Changing a nanobody against a bacterial threonine–tRNA ligase

The target is a bacterial threonine–tRNA ligase, possibly a single domain of it: MIHRACFGSIERFIGIIIENFAGAFPLWLAPVQLEILPVNKVHNEHAKKLEEQLEELGIRCEVDTREEKLGYRLREAQMNKIPYSLVIGDKECEENTITYRKYATKEQITISYDEFVKKILHEIKTKELLVK

The starting nanobody, numbered sequentially rather than by an antibody scheme, is: QVQLQESGGGLEQAGDSLRLSCAASGLPLIINAMGWFRQAPGKEREFVAYINWFGGSTYYTNSVKGRFTISRDNAKNTVYLQMNSLKPEDTAVYYCARKRGYRDIEPEERYRYWGQGTQVTVSS

None of these binders has been made or tested, so every structure and binding effect is a prediction.

What happens with Tyr102Ala, in the binder's CDR3 loop? The predicted loss is large. The tyrosine hydrogen-bonds to target Glu35 and packs against it and Glu76, Ala77, Asn80 and Ile82, while its backbone bonds to Glu62. With alanine the binder has no reliable placement, probably because a methyl group cannot fill the ring's space.

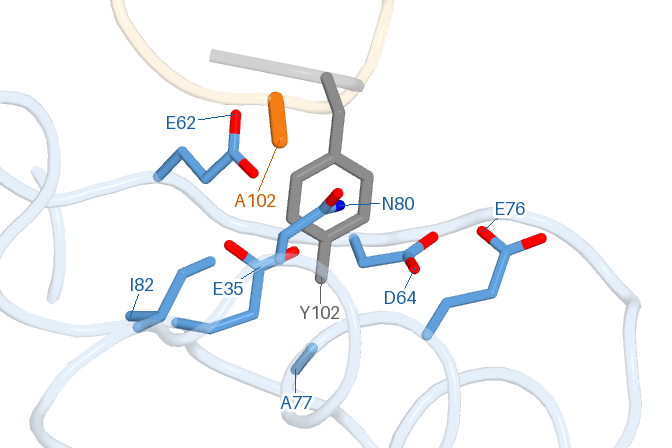
Tyr102Ala near target Glu35, Glu76 and Ile82, with the old side chain gray, the new one orange and target residues blue. Dashes in these pictures mark polar contacts in a single prediction; a bond that most other predictions lack is treated as absent in the text.

How does Tyr59Arg + Arg100Gln fare? The modelled interaction gets much weaker. Tyr59, in CDR2, hydrogen-bonds to target Glu76, and Arg100, in CDR3, forms a salt bridge with target Glu55. Glutamine lacks the charge for that bridge, but the variant's pose is uncertain and either change could be responsible.

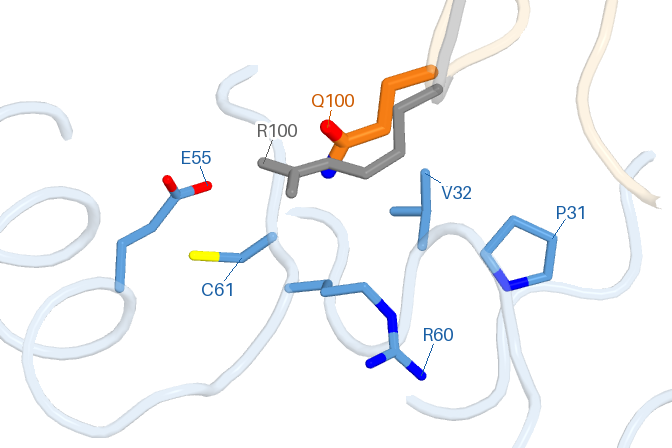
Arg100Gln near target Glu55 and Arg60.

What about Asn52Gln + Gly101Leu + Arg103Asn? It ranks far lower, with no dependable pose. The changes lengthen a CDR2 side chain bonded to target Asn80, add bulk where glycine grazes target Val32 and Glu62, and shorten a side chain lying against target Glu62 and Asp64. Crowding or lost contacts could each explain it.

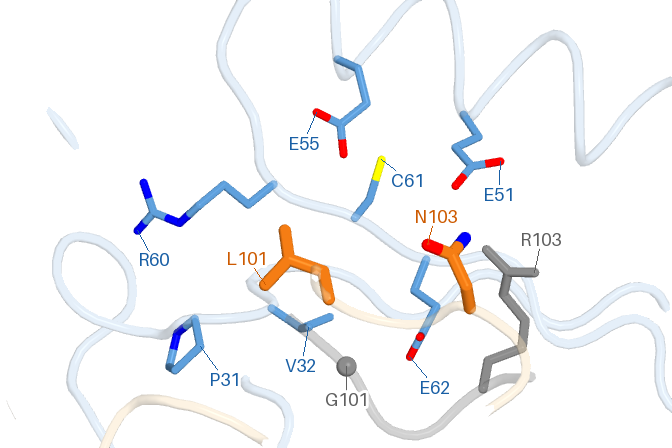
Arg103Asn and Gly101Leu near target Val32 and Glu62, with the variant laid onto the earlier pose.

Where does Ser57Asn + Tyr59His + Arg103Lys land? It ranks lower, and its placement is unclear. Ser57 only brushes target Asn80. Histidine may fall short of Tyr59's partner, target Glu76, while lysine keeps arginine's charge but offers less hydrogen bonding. These effects cannot be separated.

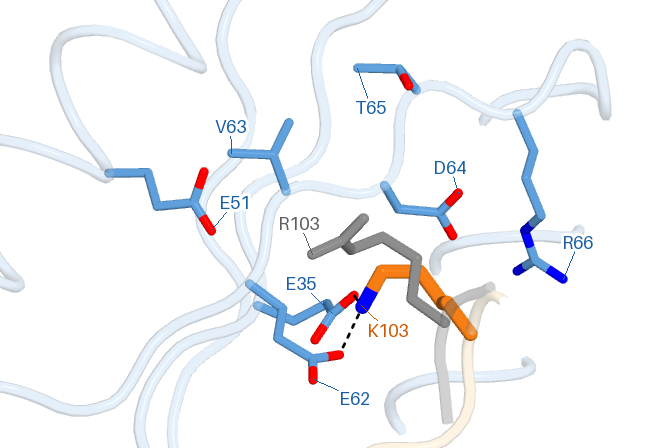
Arg103Lys near target Glu62 and Asp64.

What does Tyr102His do? It is predicted to diminish binding sharply. Histidine is aromatic too, yet no convincing complex emerges. Its smaller, more polar ring probably fills the space by target Ala77 and Ile82 poorly.

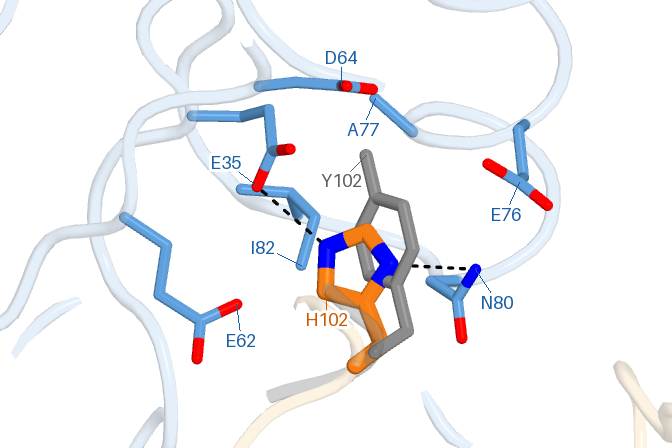
Tyr102His near target Glu35, Ala77 and Ile82.

And Tyr102Phe? The modelled interaction gets stronger, making this the running best. Phenylalanine loses the hydrogen bond to target Glu35 but keeps the backbone bond to Glu62 and packing on Asn80. The pose shifts: binder Ile30 meets target Ile10 and binder Phe54 meets target Ile14 and Phe25, while binder Asn52 and Trp53 lose contacts. The six-membered ring seems to matter more than the hydroxyl, and the gain may come from the new hydrophobic packing.

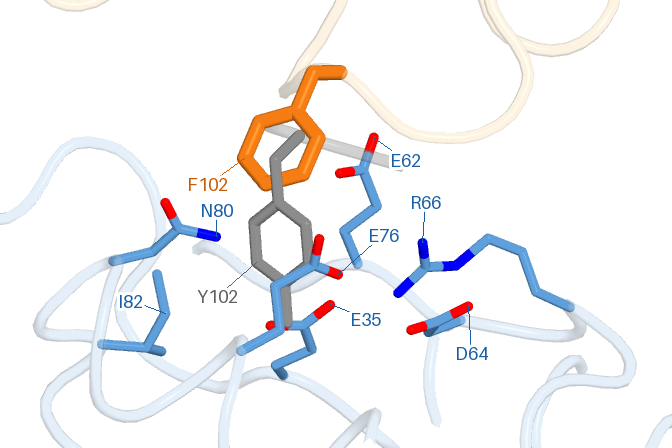
Tyr102Phe near target Glu35, Glu62 and Asn80.

What follows from Leu27Asn in CDR1? It is expected to hurt. Neither residue makes lasting contact with the target, so any effect is presumably indirect. Binder Ile30 leaves target Ile10, and salt bridges appear to target Glu52 and Glu62, but the contacts do not clearly explain the result.

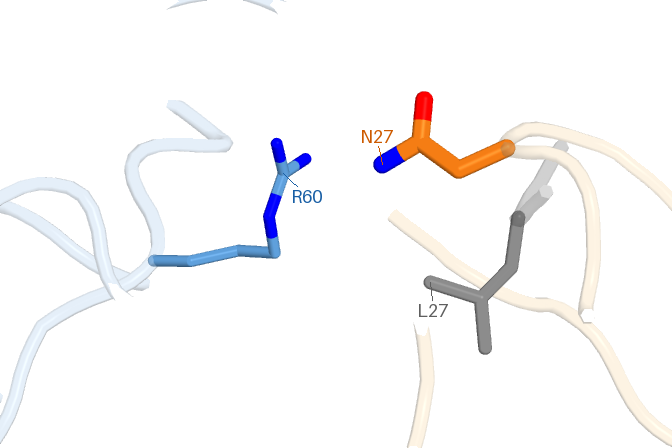
Leu27Asn near target Arg60, with the old binder laid onto the new pose.

How does Ile31Pro, also in CDR1, compare with the running best? It brings a predicted loss. The isoleucine rests on target Pro31, whereas the new proline lies against target Ile18 and Phe25. Proline restricts the backbone, and the binder shifts, moving its Ile30 from target Ile10 and Ile14 to target Leu29 and Pro31. That trade appears unfavorable in this setting.

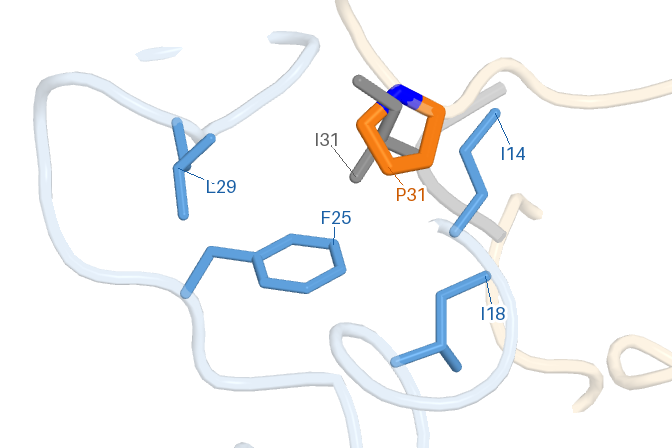
Ile31Pro near target Ile18 and Phe25, with the old binder laid onto the new pose.

What comes of Arg100Lys + Arg103Leu? The pair is predicted to boost binding and becomes the running best. Arg100 bridges to target Glu55 but sits near the positive Arg60; lysine bridges to target Glu51 instead. Arg103 by now bridges to target Glu35, Asp64 and Glu76, yet lies close to the positive Arg66. Leucine gives up those bridges and packs along target Glu62, Asp64 and Arg66, while binder Phe102 regains contact with target Glu35, Glu76 and Ala77. Less charge repulsion and better packing are plausible reasons, though neither change is tested alone.

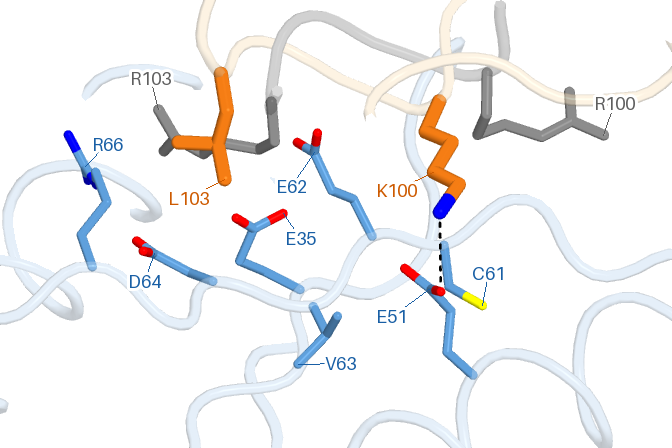
Arg103Leu and Arg100Lys near target Glu51, Glu62, Asp64 and Arg66.

What is the effect of Gly26Ser? The ranking is essentially unchanged, and the running best stays. This CDR1 position makes no steady contact with either residue, and the rearrangements around binder Trp53 and Phe102 seem to matter little.

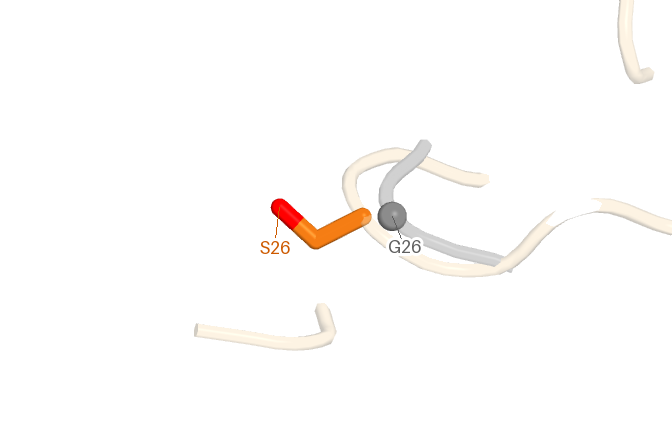
Gly26Ser, with no target residue close enough to be drawn.

How about Gly26Ser + Ile31Pro? The predicted loss is large. The proline only grazes target Phe25 and Pro31, and as the pose moves, binder Ile30 loses target Ile10 and binder Trp53 loses target Pro31 and Val32. Since serine alone is neutral, the proline, or its pairing with serine, is the likely cause.

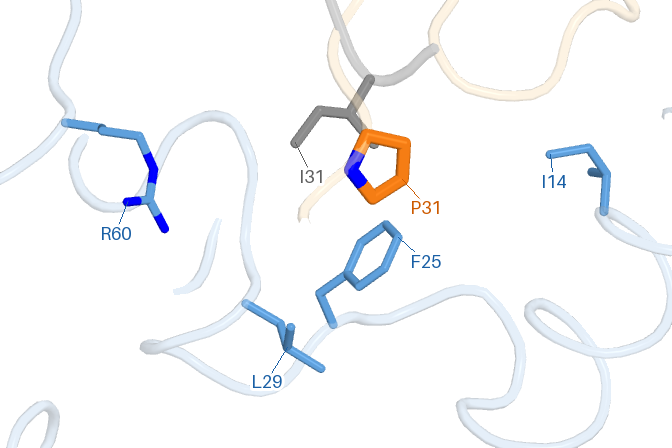
Ile31Pro near target Phe25 and Leu29.

What does Pro28Ile + Ile31Pro + Phe102Tyr give? The modelled interaction gets weaker. Binder Ile28 gains contact with target Leu29, the new proline packs on target Ile14, and tyrosine hydrogen-bonds to target Glu35 and the backbone of Ala77. The accompanying shift may cost more than these add: binder Trp53 leaves target Val32, Phe54 leaves target Ile14, and Arg98 loses its bridge to target Glu55.

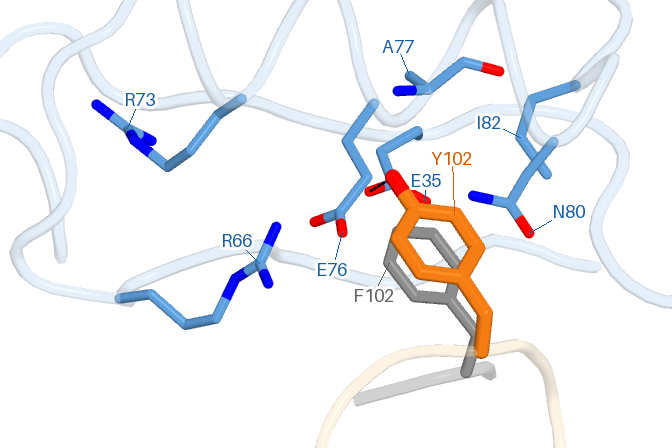
Phe102Tyr near target Glu35, Ala77 and Asn80.

Where does Ile30Lys + Ile31Thr + Phe54Thr rank? Far lower, with no trustworthy pose. Binder Ile30 lies on the target helix carrying Ile10, Glu11 and Ile14, Ile31 makes only light contacts, and Phe54 covers target Ile14, Phe25 and Pro31. Making all three more polar probably spoils the match to this largely hydrophobic surface.

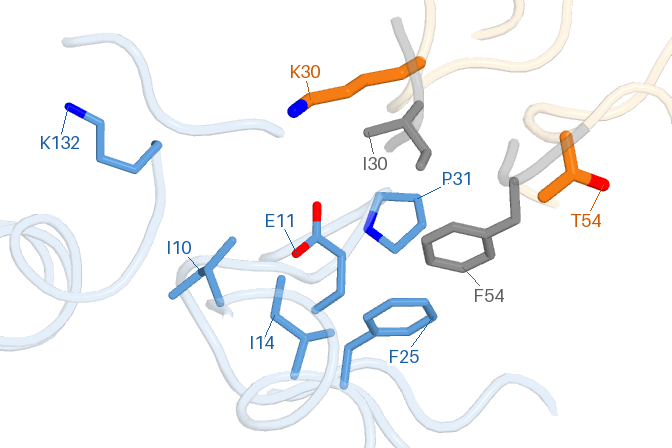
Ile30Lys and Phe54Thr near target Ile10, Ile14 and Phe25.

What about Asn32His, in CDR1? It is expected to hurt badly, and the binder's position becomes uncertain. The asparagine only skims target Arg60, so contacts explain little. The larger ring may disturb the loop itself.

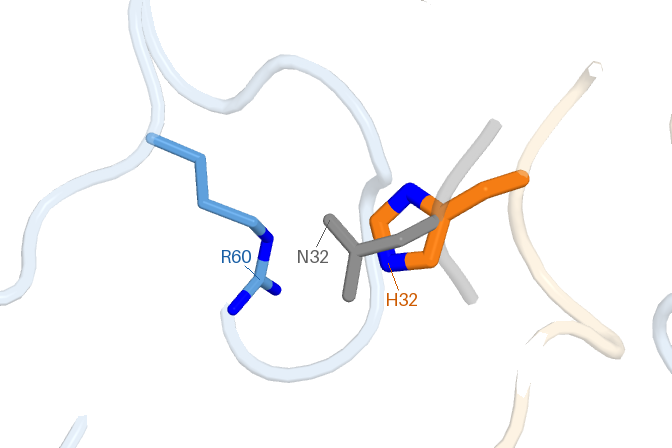
Asn32His near target Arg60.

What happens with Leu27Asn + Ile31Pro + Phe102Tyr? There is a predicted gain, and this becomes the running best. Asn27 stays off the target, the proline packs on target Ile18 and Phe25, and tyrosine bonds to target Glu35 and the Ala77 backbone. The pose shifts, costing binder Ile30 and Phe54 their contacts with target Ile10 and Ile14, but binder Asn52 regains target Asn80 and Trp53 regains target Phe25. Leu27Asn and Ile31Pro each ranked lower alone on an earlier design, and the round with Pro28Ile in place of Leu27Asn also ranked lower, so the benefit seems to depend on the combination.

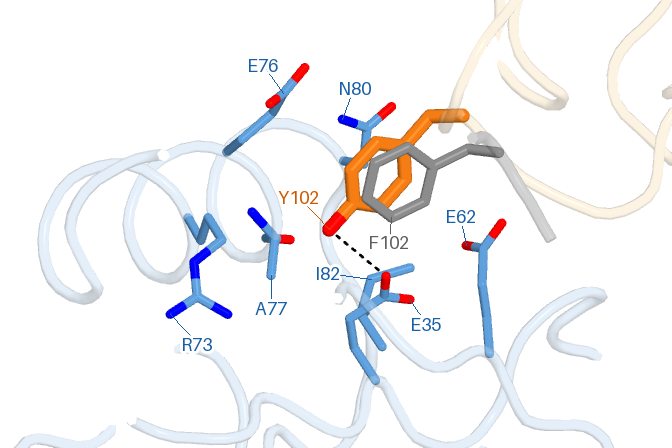
Phe102Tyr near target Glu35, Glu76, Ala77 and Ile82.

How does Leu29Ser + Ile30Val fare? The modelled interaction gets much weaker. Binder position 29 has only glancing contacts before and after, and Val30 touches target Leu29 and Pro31 where Ile30 touched target Pro31 and Arg60. The binder shifts: its Pro31 leaves target Ile18, and its Asn52 and Trp53 leave target Asn80, despite new salt bridges elsewhere. The larger hydrophobic side chains may help hold CDR1 in place.

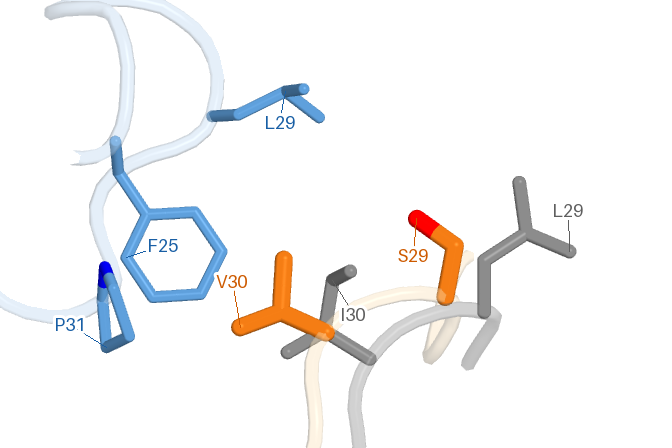
Ile30Val and Leu29Ser near target Phe25, Leu29 and Pro31, with the old binder laid onto the new pose.

And Ile30Leu + Gly101Gln + Leu103Lys? It ranks far lower and has no well-defined pose. The changes reshape the contact with target Pro31, add a side chain beside target Val32 and Glu62, and return a positive charge near target Arg66. Any of them could be responsible.

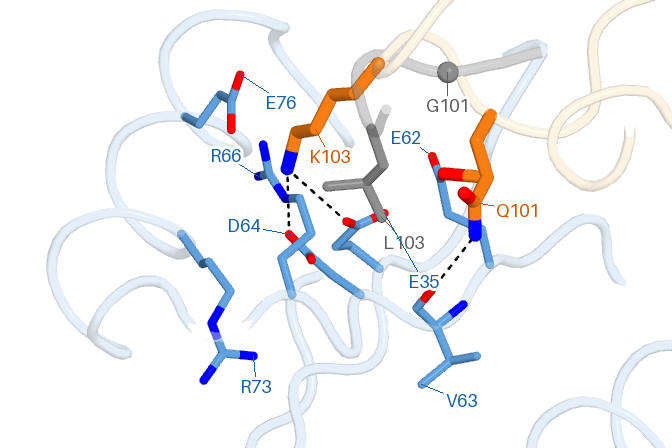
Leu103Lys and Gly101Gln near target Glu62, Asp64 and Arg66.

The best design overall comes from the Leu27Asn + Ile31Pro + Phe102Tyr round. It ranks far higher than the start and has a confidently predicted interface. With tyrosine back at 102, its net changes are Leu27Asn + Ile31Pro + Arg100Lys + Arg103Leu: QVQLQESGGGLEQAGDSLRLSCAASGNPLIPNAMGWFRQAPGKEREFVAYINWFGGSTYYTNSVKGRFTISRDNAKNTVYLQMNSLKPEDTAVYYCARKKGYLDIEPEERYRYWGQGTQVTVSS

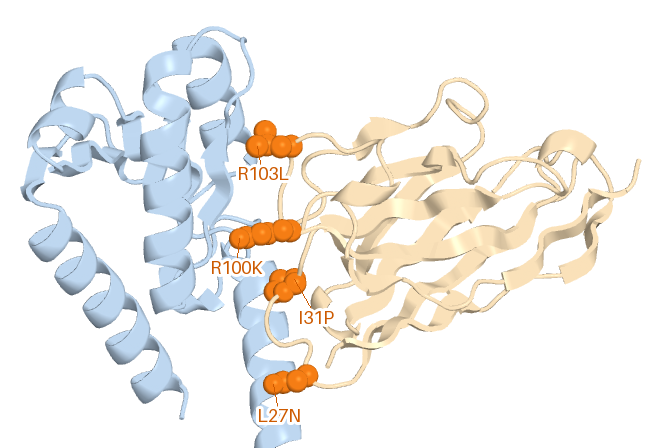
The final complex, with the target pale blue, the binder pale orange and side chains that differ from the start as orange spheres.

Against this target, the predictions favor a large aromatic ring at binder position 102, beside target Glu35, Ala77, Asn80 and Ile82. Tyrosine or phenylalanine serves, depending on the rest of the design. Nearby they favor lysine at 100, which ends up bridging to target Glu55, together with leucine at 103, lying along target Glu62, Asp64 and Arg66.

In CDR2, the favored design keeps Asn52 bonded to target Asn80, aromatic Trp53 against target Phe25, Pro31 and Ile82, and Phe54 against target Gly23, Asn80 and Lys81. In CDR1, it has Ile30 on target Pro31 and Arg60, and a proline at 31 on target Ile18 and Phe25, favored only alongside Asn27 and Tyr102.

The predictions argue against alanine or histidine at binder position 102 and histidine at 32. More tentatively, because these changes come in groups, they disfavor replacing Gly101 or Tyr59, and making binder positions 29, 30 and 54 smaller or more polar. Extra salt bridges alone are no sign of stronger predicted binding.